Side-chain changes in a minibinder against a four-helix bundle

The target was a four-helix bundle protein from Polycyclovorans algicola. Every structure and binding outcome described here was computed, and none was measured.

Target sequence: MSTPLALPLAVDACRELIVWMVNELYQFPRSQRYTLGTRIETLLLEVLERLLLSTCARPSEQARHLEPANAKLDLLRHLWRVALEVKAVAPKTHSHAAERLLDIAKQVGGWRRARGAP

Starting binder, 91 residues: MFVETQFDFIDELVELANELNDDEDDDDEDRRRRMRRLRSIRRAVRRVERRVLRLFRQVKELSFFERRLRRLFQRIIRRLSRRVNEQLSSS

Co-folded model of the target and the binder:
């Protein structure tokens, strides 16, 4: 039972979302760009960091890095909803990234369970 | 575009990590072959490190995003080097 395949998918999905998201966050209204937008960008980078640290850890140690990644993903998805609520992002754009964030979260969750996390 | 170029290093680092994880799962391999493979992985990690450092030194000013990415790569490289060195010293 190996998760190397799932991890590369989560890492790829996360880095592709970062590339896409940087442009969208730059288009936030100024009132939210350097507060909410920066927070979202930072969280997404922190998720990537945890996923890569997990990849580079022994399989027995990977869940320890994935727990913070899952927590950061939960907060990130919440802040993305806030971005829609304050109209920093259009509904179609919000739905697109929300789906991609959910996919990443599902992959991280499966990876954590494969490594014995609840 | 600069972000996309930096992510090429992610593919290399993930591949090296997978090679190291596969090595730890293979208990039947000749010790001499295993040591040669570990030294090869160590050399590859060092090559990636030099390329990462060169890339980030080419830029006069790094944004907050770019500085964080550089620190991330350095952390990952350090962890991979530690793992390889531990395996090489554990006989």
């Amino acid at each position: 039972m190996s998760t190397p395949l799932a991890l590369p998918l989560a890492v790829d999905a996360c880095r592709e979302l970062i590339v896409w998201m940087v442009n969208e966050l730059y288009q936030f209204p100024r009132s939210q760009r350097y507060t909410l937008g920066t927070r979202i960008e930072t969280l997404l980078l922190e998720v990537l960091e945890r996923l890569l640290l997990s990849t580079c850890a022994r399989p027995s140690e990977q869940a320890r890095h994935l727990e913070p990644a899952n927590a950061k993903l939960d907060l990130l998805r919440h802040l993305w909803r806030v971005a829609l609520e304050v109209k920093a992002v259009a509904p179609k754009t919000h739905s697109h990234a929300a789906e991609r964030l959910l996919d990443i979260a599902k992959q991280v969750g499966g990876w954590r369970r494969a490594r014995g996390a609840p | 575009m600069f972000v996309e170029t930096q992510f090429d290093f992610i593919d290399e680092l993930v591949e090296l990590a997978n090679e190291l994880n596969d090595d730890e799962d293979d208990d039947d391999e000749d010790r001499r072959r295993r040591m040669r493979r570990l030294r090869s992985i160590r050399r590859a990690v060092r090559r990636v490190e030099r390329r990462v450092l060169r890339l980030f030194r080419q830029v006069k000013e790094l944004s907050f995003f770019e500085r964080r990415l550089r620190r991330l790569f350095q952390r990952i490289i350090r962890r991979l080097s530690r793992r390889v060195n531990e395996q090489l010293s554990s006989s």

The site was mostly helical. It combined the target's nonpolar Ile18, Val19, Val22, Leu45, Leu48, Leu52, Leu53 and Cys56 with charged Asp12, Arg15, Glu41, Glu46 and Glu49, and included a loop at Ala57 and Arg58. The binder met it with helices 1 and 3. Each variant was made from, and compared with, the best design so far, called the reference.

1. With threonine in place of Ala17, tyrosine in place of Ile76 and asparagine in place of Arg79, the binder was predicted to hold the target far more loosely than the starting design did. No reliable bound arrangement emerged. The original residues had lain against the target's Leu52, Leu53 and Cys56, so larger side chains at 17 and 76 may have crowded this patch, although the three effects could not be separated.

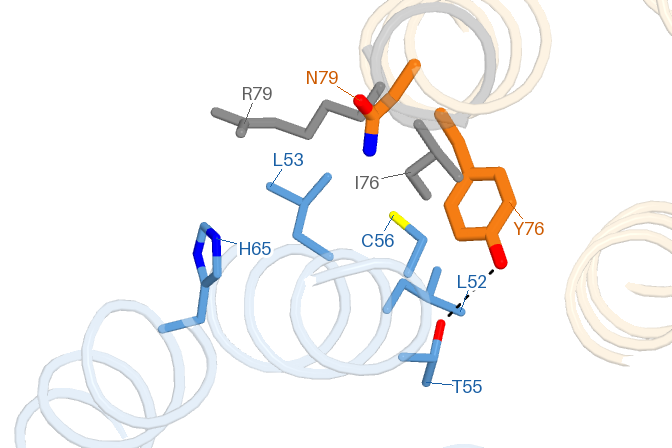
Tyrosine in place of Ile76 and asparagine in place of Arg79 near the target's Leu52, Leu53 and Cys56, with old side chains gray, new ones orange and target residues blue. Each close-up shows one of several predicted models, with close polar atoms joined by dashes; some don't hold up in repeat predictions, and the text doesn't count them.

2. For histidine in place of Arg68, tyrosine in place of Leu72 and glutamine in place of Ile76, the computed verdict was strongly detrimental. The complex could not be modelled with confidence. Arg68 had formed salt bridges with the target's Glu46 and Glu49, and Leu72 had rested against that same Glu49. Histidine is shorter than arginine and mostly uncharged, while glutamine would bring a polar amide to the target's Leu52; either might have contributed.

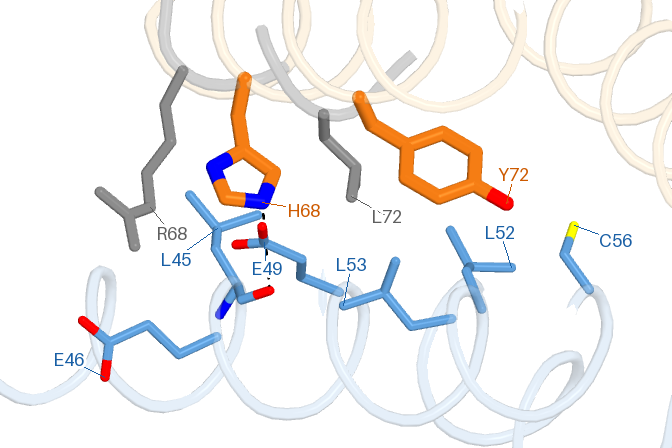
Histidine in place of Arg68 and tyrosine in place of Leu72, with the target's Leu45, Glu46 and Glu49.

3. Alanine in place of Asp8, arginine in place of Phe64 and lysine in place of Arg82 amounted to an upgrade in predicted binding. Positions 8 and 82 had no lasting target contact, and position 64 merely went from grazing the target's Thr42 to grazing Thr38. Elsewhere, the binder's Leu72 and Ile76 gained packing against the target's Leu52 and Leu53, respectively, while Arg68 lost its bridge to the target's Glu49. Closer nonpolar packing may have helped, but no single change could be credited. This variant became the reference.

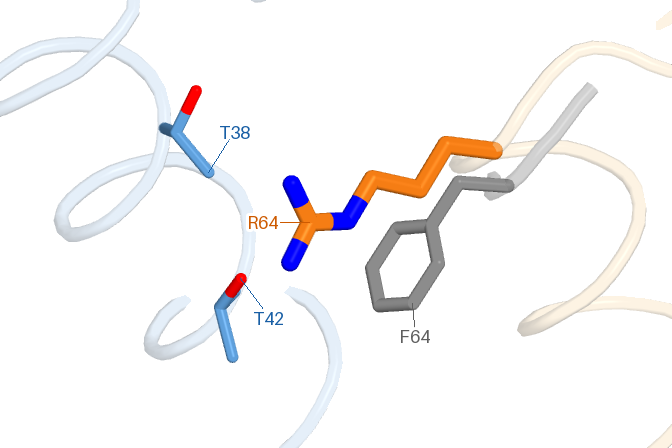
Arginine in place of Phe64, beside the target's Thr38 and Thr42.

4. Tyrosine in place of both Leu72 and Ile76, with isoleucine in place of Arg83, was predicted to weaken binding. Tyr72 reached the target's Leu45 but gave up Leu48 and Leu52. Tyr76 gained a hydrogen bond to the target's Thr55 but lost Leu53, and Ile83 could not make arginine's hydrogen bond to the backbone of the target's Cys56. New polar contacts, including some from the binder's Asn21 and Arg68, apparently did not repay the losses. The reference stood.

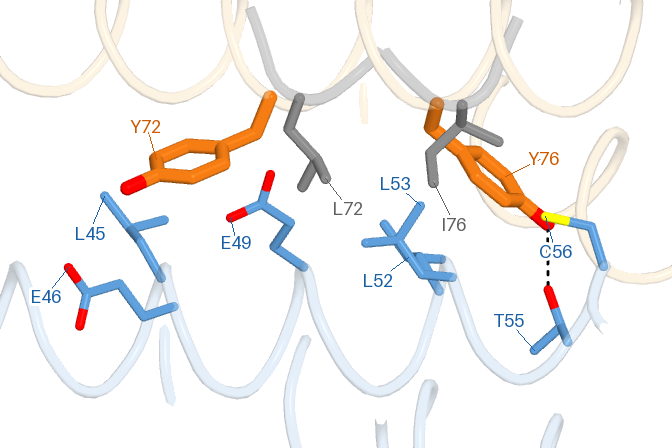
Tyrosine in place of Leu72 and Ile76, with the target's Leu45, Glu49, Leu52, Leu53 and Thr55.

5. Carrying leucine in place of Phe65, lysine in place of Arg75 and glycine in place of Ile76, the binder was severely impaired in predicted binding. Its position on the target became uncertain. Phe65 had spanned the target's Ile18, Val22, Glu41 and Leu45, and Ile76 had covered Leu52, Leu53 and Cys56. Lysine kept the charge that had paired with the target's Glu49, so lost nonpolar bulk seemed the likelier cause, perhaps aggravated by glycine's tendency to destabilize helices.

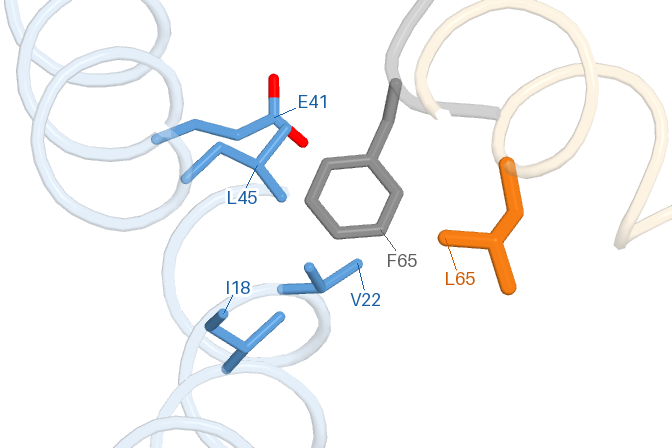
Leucine in place of Phe65, laid onto the reference's pose beside the target's Ile18, Val22, Glu41 and Leu45.

6. For this binder, isoleucine in place of Leu72 helped predicted binding. The helix 3 side chain kept its contact with the target's Glu49 and exchanged Leu48 and Leu52 for Leu45. Isoleucine has leucine's size but branches closer to the backbone, which suggested a better fit of shape. Contacts alone did not explain the gain, since Tyr72 had touched the same residues in variant 4. The change was carried forward in the new reference.

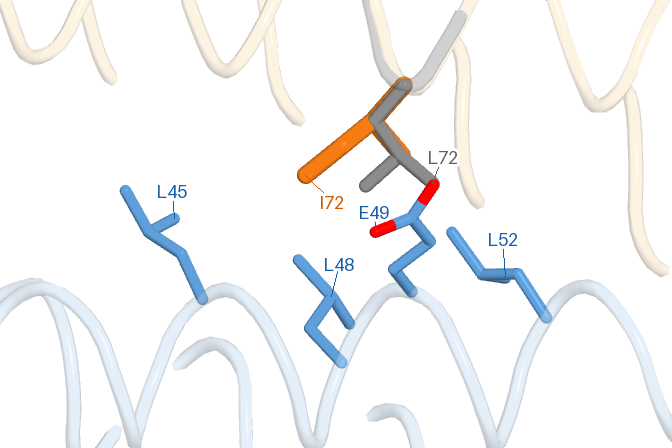
Isoleucine in place of Leu72, among the target's Leu45, Leu48, Glu49 and Leu52.

7. With histidine in place of Asp11, aspartate in place of Glu24 and lysine in place of Arg83, the binder was expected to hold on about as tightly as the reference. Salt bridges from positions 11 and 24 to the target's Arg15 and Arg58 disappeared, and helix 1 shifted its packing. However, His11 replaced a like-charge encounter with the target's Asp12 by a hydrogen bond, and Lys83 still bonded to the backbone of the target's Cys56. Gains and losses may have cancelled, and the changes were not kept.

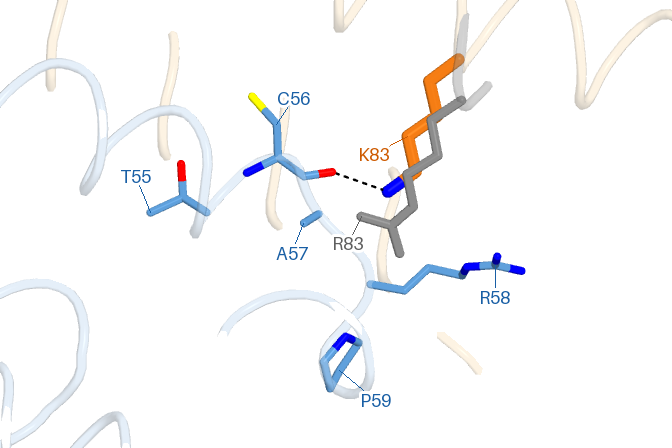
Lysine in place of Arg83, near the target's Cys56, Ala57 and Arg58.

8. Asparagine in place of Asp11, glutamate in place of Asp22 and lysine in place of Arg68 were together inconsequential for computed binding. Lys68 lay against the target's Leu45 as arginine had, presumably through its similar hydrocarbon stem. Asn11 gave up the bridge to the target's Arg15 but also removed a negative charge beside Asp12. Position 22 stayed clear of the target, and the reference was retained.

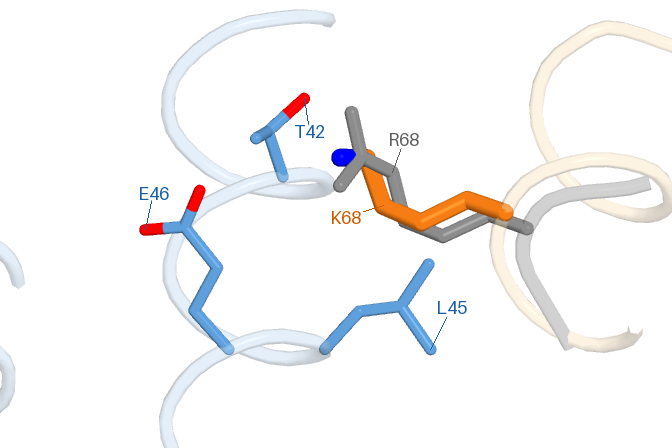
Lysine in place of Arg68, with the target's Thr42, Leu45 and Glu46.

9. Asparagine in place of Asp11, glutamate in place of Ala17 and threonine in place of Ile76 were a major downgrade to predicted binding. No dependable complex was obtained. Because Asn11 had been tolerated in variant 8, suspicion fell on the other two. Glutamate put a charge where alanine had fitted against the target's Thr55 and Cys56, while threonine offered less nonpolar surface to the target's Leu52 and Leu53.

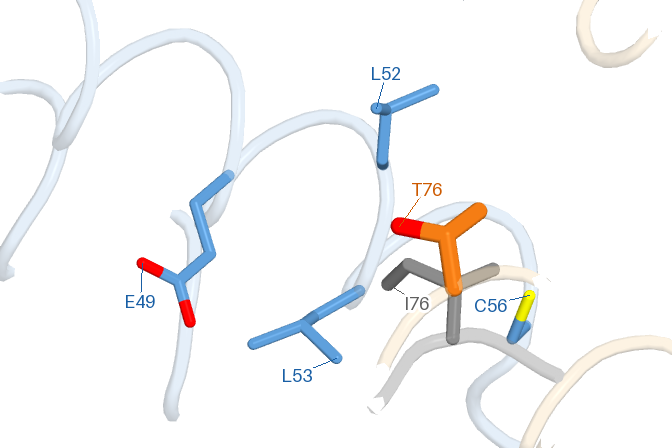
Threonine in place of Ile76, near the target's Leu52, Leu53 and Cys56.

10. Leucine in place of Asp22, glutamine in place of Arg64 and aspartate in place of Phe65 were predicted to weaken binding greatly. The binder found no convincing placement. In the reference, Arg64 had formed a salt bridge with the target's Glu41 and a hydrogen bond with Thr42. Removing that positive charge while replacing the neighboring aromatic ring with an acid probably suited neither the target's Glu41 nor its nonpolar Ile18, Val22 and Leu45.

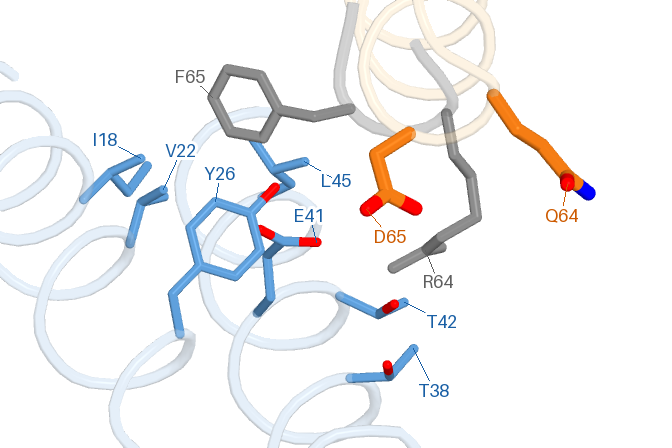
Aspartate in place of Phe65 and glutamine in place of Arg64, laid onto the reference's pose near the target's Ile18, Val22, Glu41, Thr42 and Leu45.

11. Carrying methionine in place of Leu80, the binder was essentially unchanged in predicted binding. Both side chains touched the target's Cys56 from helix 3, suggesting that either medium-sized nonpolar residue could serve. Leucine was retained.

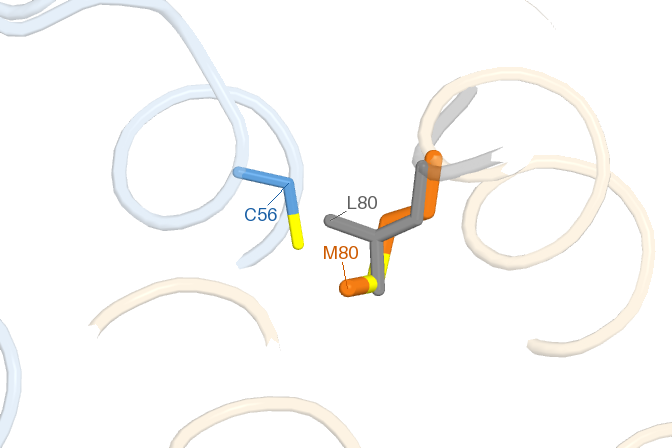
Methionine in place of Leu80, beside the target's Cys56.

12. Aspartate in place of Glu4 was neutral for modelled binding. Near the start of helix 1, glutamate had no persistent target contact in the reference, and aspartate only brushed the target's Val19. Although the binder's Asn21 gained a hydrogen bond to the backbone of the target's Ala57, the reference stayed the same.

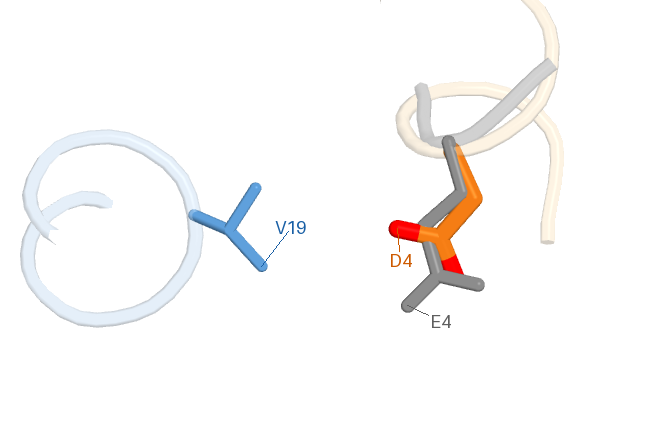
Aspartate in place of Glu4, near the target's Val19.

13. With glycine in place of Asp11, the binder's predicted grip was about as tight as the reference's. The bridge to the target's Arg15 vanished, as did a backbone hydrogen bond between the binder's Phe7 and that arginine. So did the like-charge approach to the target's Asp12. This isolated change suggested that an acid lying between opposite charges brought little net benefit. Glycine was not adopted.

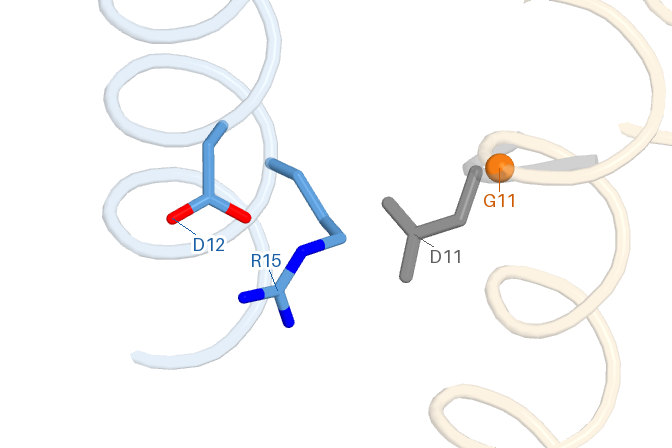
Glycine in place of Asp11, with the target's Asp12 and Arg15.

14. For aspartate in place of Glu24, lysine in place of Arg64 and methionine in place of Arg68, the computed effect on binding was negligible. Asp24 and Lys64 lost the salt bridges to the target's Arg58 and Glu41, respectively, while Met68 kept contact with the target's Leu45 and added Thr42. Those bridges appeared dispensable here, and position 68 seemed able to pack without a charge. The reference stood.

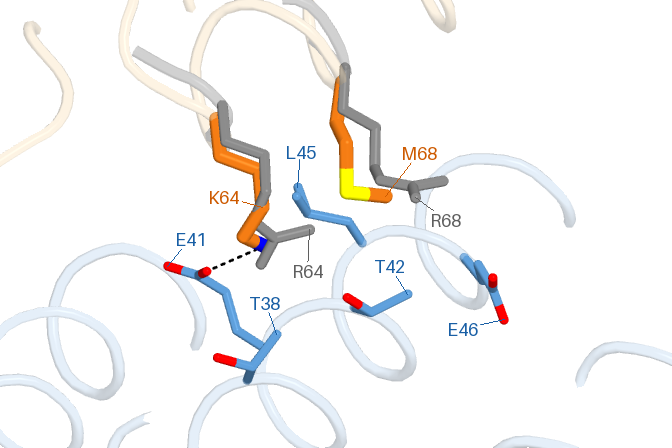
Methionine in place of Arg68 and lysine in place of Arg64, near the target's Glu41, Thr42 and Leu45.

15. Threonine in place of Asn18, serine in place of Asp22 and leucine in place of Arg75 made a neutral set for predicted binding. Positions 18 and 22 remained out of steady contact. Leu75 lay against the target's Glu49 and Leu53, giving up a salt bridge to Glu49 but relieving a like-charge approach to Arg50. The exchange was apparently even and was not carried forward.

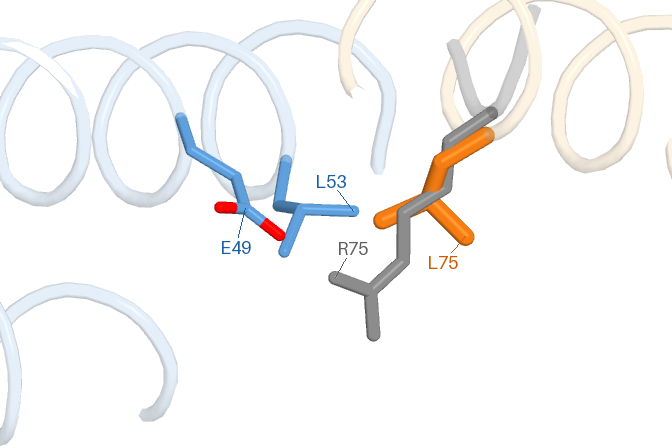
Leucine in place of Arg75, with the target's Glu49 and Leu53.

16. Serine in place of Asp11, tyrosine in place of Asn21 and leucine in place of Phe65 were predicted to weaken binding sharply. Leu65 kept only the target's Leu45, losing Ile18, Val22 and Glu41. Tyr21 spread across the target's loop and hydrogen-bonded to the Cys56 backbone, while the binder's Arg83 lost its own bond there. Since position 11 had tolerated even glycine, the smaller residue at 65 or the larger one at 21 was more likely responsible.

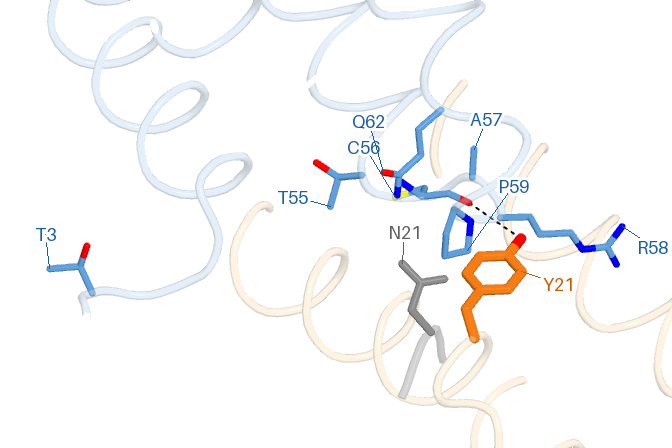
Tyrosine in place of Asn21, near the target's Cys56, Ala57, Arg58 and Pro59.

17. Carrying isoleucine in place of Val14, glutamine in place of Arg79 and isoleucine in place of Leu88, the binder was improved in predicted binding. Ile14, one carbon larger, reached the target's Leu52 as well as Thr55. Where Arg79 had simply rested on the target's Leu53, glutamine hydrogen-bonded to the backbone of Leu53 and Cys56 and touched Ala57. An amide suits exposed backbone at a helix end, so both changes plausibly helped, though neither was tested alone. Position 88 made no steady contact. All three entered the new reference.

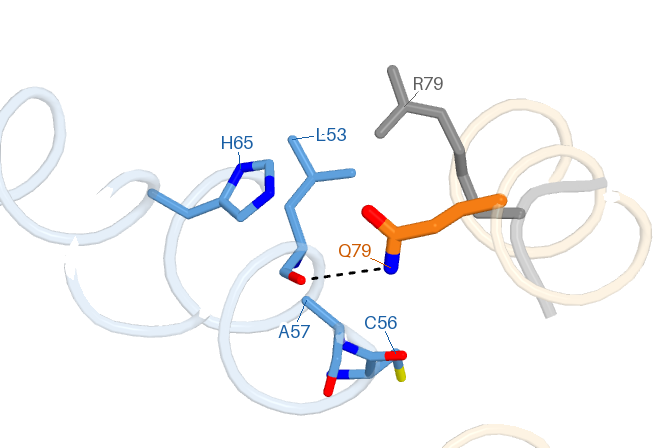
Glutamine in place of Arg79, with the target's Leu53, Cys56 and Ala57.

18. Leucine in place of Ile10, glutamate in place of Asn21 and phenylalanine in place of Leu69 greatly hindered predicted binding. Leu10 kept the target's Leu52 but lost Arg15 and Leu48, which Phe69 now touched. Glu21 still met the target's Pro59. The binder's Ile72 and Ile76 also lost the target's Leu45 and Leu53, respectively, suggesting that the added ring or the altered branching had disturbed the fit of both helices.

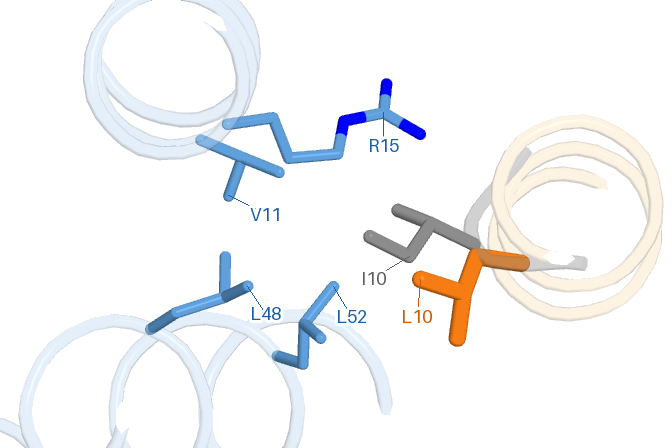
Leucine in place of Ile10, among the target's Arg15, Leu48 and Leu52.

19. With methionine in place of Asn21, lysine in place of Glu24 and phenylalanine in place of Arg83, the binder was predicted to hold on more loosely than the reference. Met21 moved from the target's Pro59 to Cys56, and Lys24 lost the bridge to the target's Arg58. Phe83 still lay on the loop but could not hydrogen-bond to the target's Cys56 backbone. That loss seemed a plausible contributor, because variant 7 had tolerated losing the bridge while keeping this bond. The reference stood.

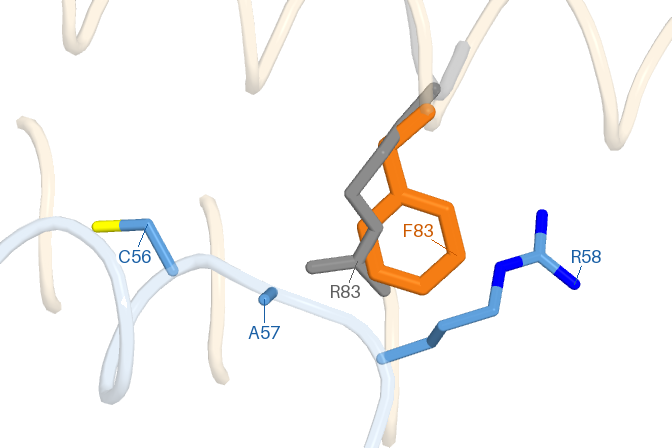
Phenylalanine in place of Arg83, beside the target's Cys56, Ala57 and Arg58.

The best design overall was variant 17, which carried Ala8, Ile14, Arg64, Ile72, Gln79, Lys82 and Ile88. Its interface was modelled confidently, and its predicted binding was far better than that of the starting design.

Final sequence: MFVETQFAFIDELIELANELNDDEDDDDEDRRRRMRRLRSIRRAVRRVERRVLRLFRQVKELSRFERRLRRIFQRIIRQLSKRVNEQISSS

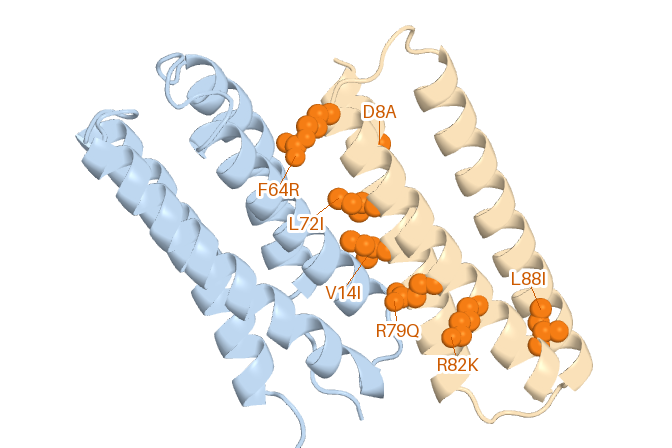
The whole final complex, with the target pale blue, the binder pale orange and side chains that differ from the start as orange spheres.

The predictions favored a closely fitted nonpolar core. On binder helix 1, Phe7, Ile10 and Ile14 covered the target from Ile18 and Val19 to Leu52 and Thr55, with small Ala17 against Cys56. Phe7 was never varied. On helix 3, the favored residues were aromatic Phe65 against the target's Ile18, Val22 and Leu45, Ile72 against Leu45 and Glu49, and Ile76 against Leu52, Leu53 and Cys56. Only the benefit of Ile72 was established in isolation.

Near the target's loop, the predictions favored hydrogen-bond donors that reached the backbone: glutamine at binder position 79 and arginine or lysine at 83. Salt bridges from positions 11, 24, 64 and 75 appeared negotiable, position 68 accepted lysine or methionine, and position 80 accepted methionine.

Although the evidence came from combined changes, the predictions argued against shrinking Phe65, replacing Ile76 with glycine or a polar or aromatic residue, enlarging Ala17 or Asn21, pairing leucine at 10 with phenylalanine at 69, and putting a nonpolar side chain at 83.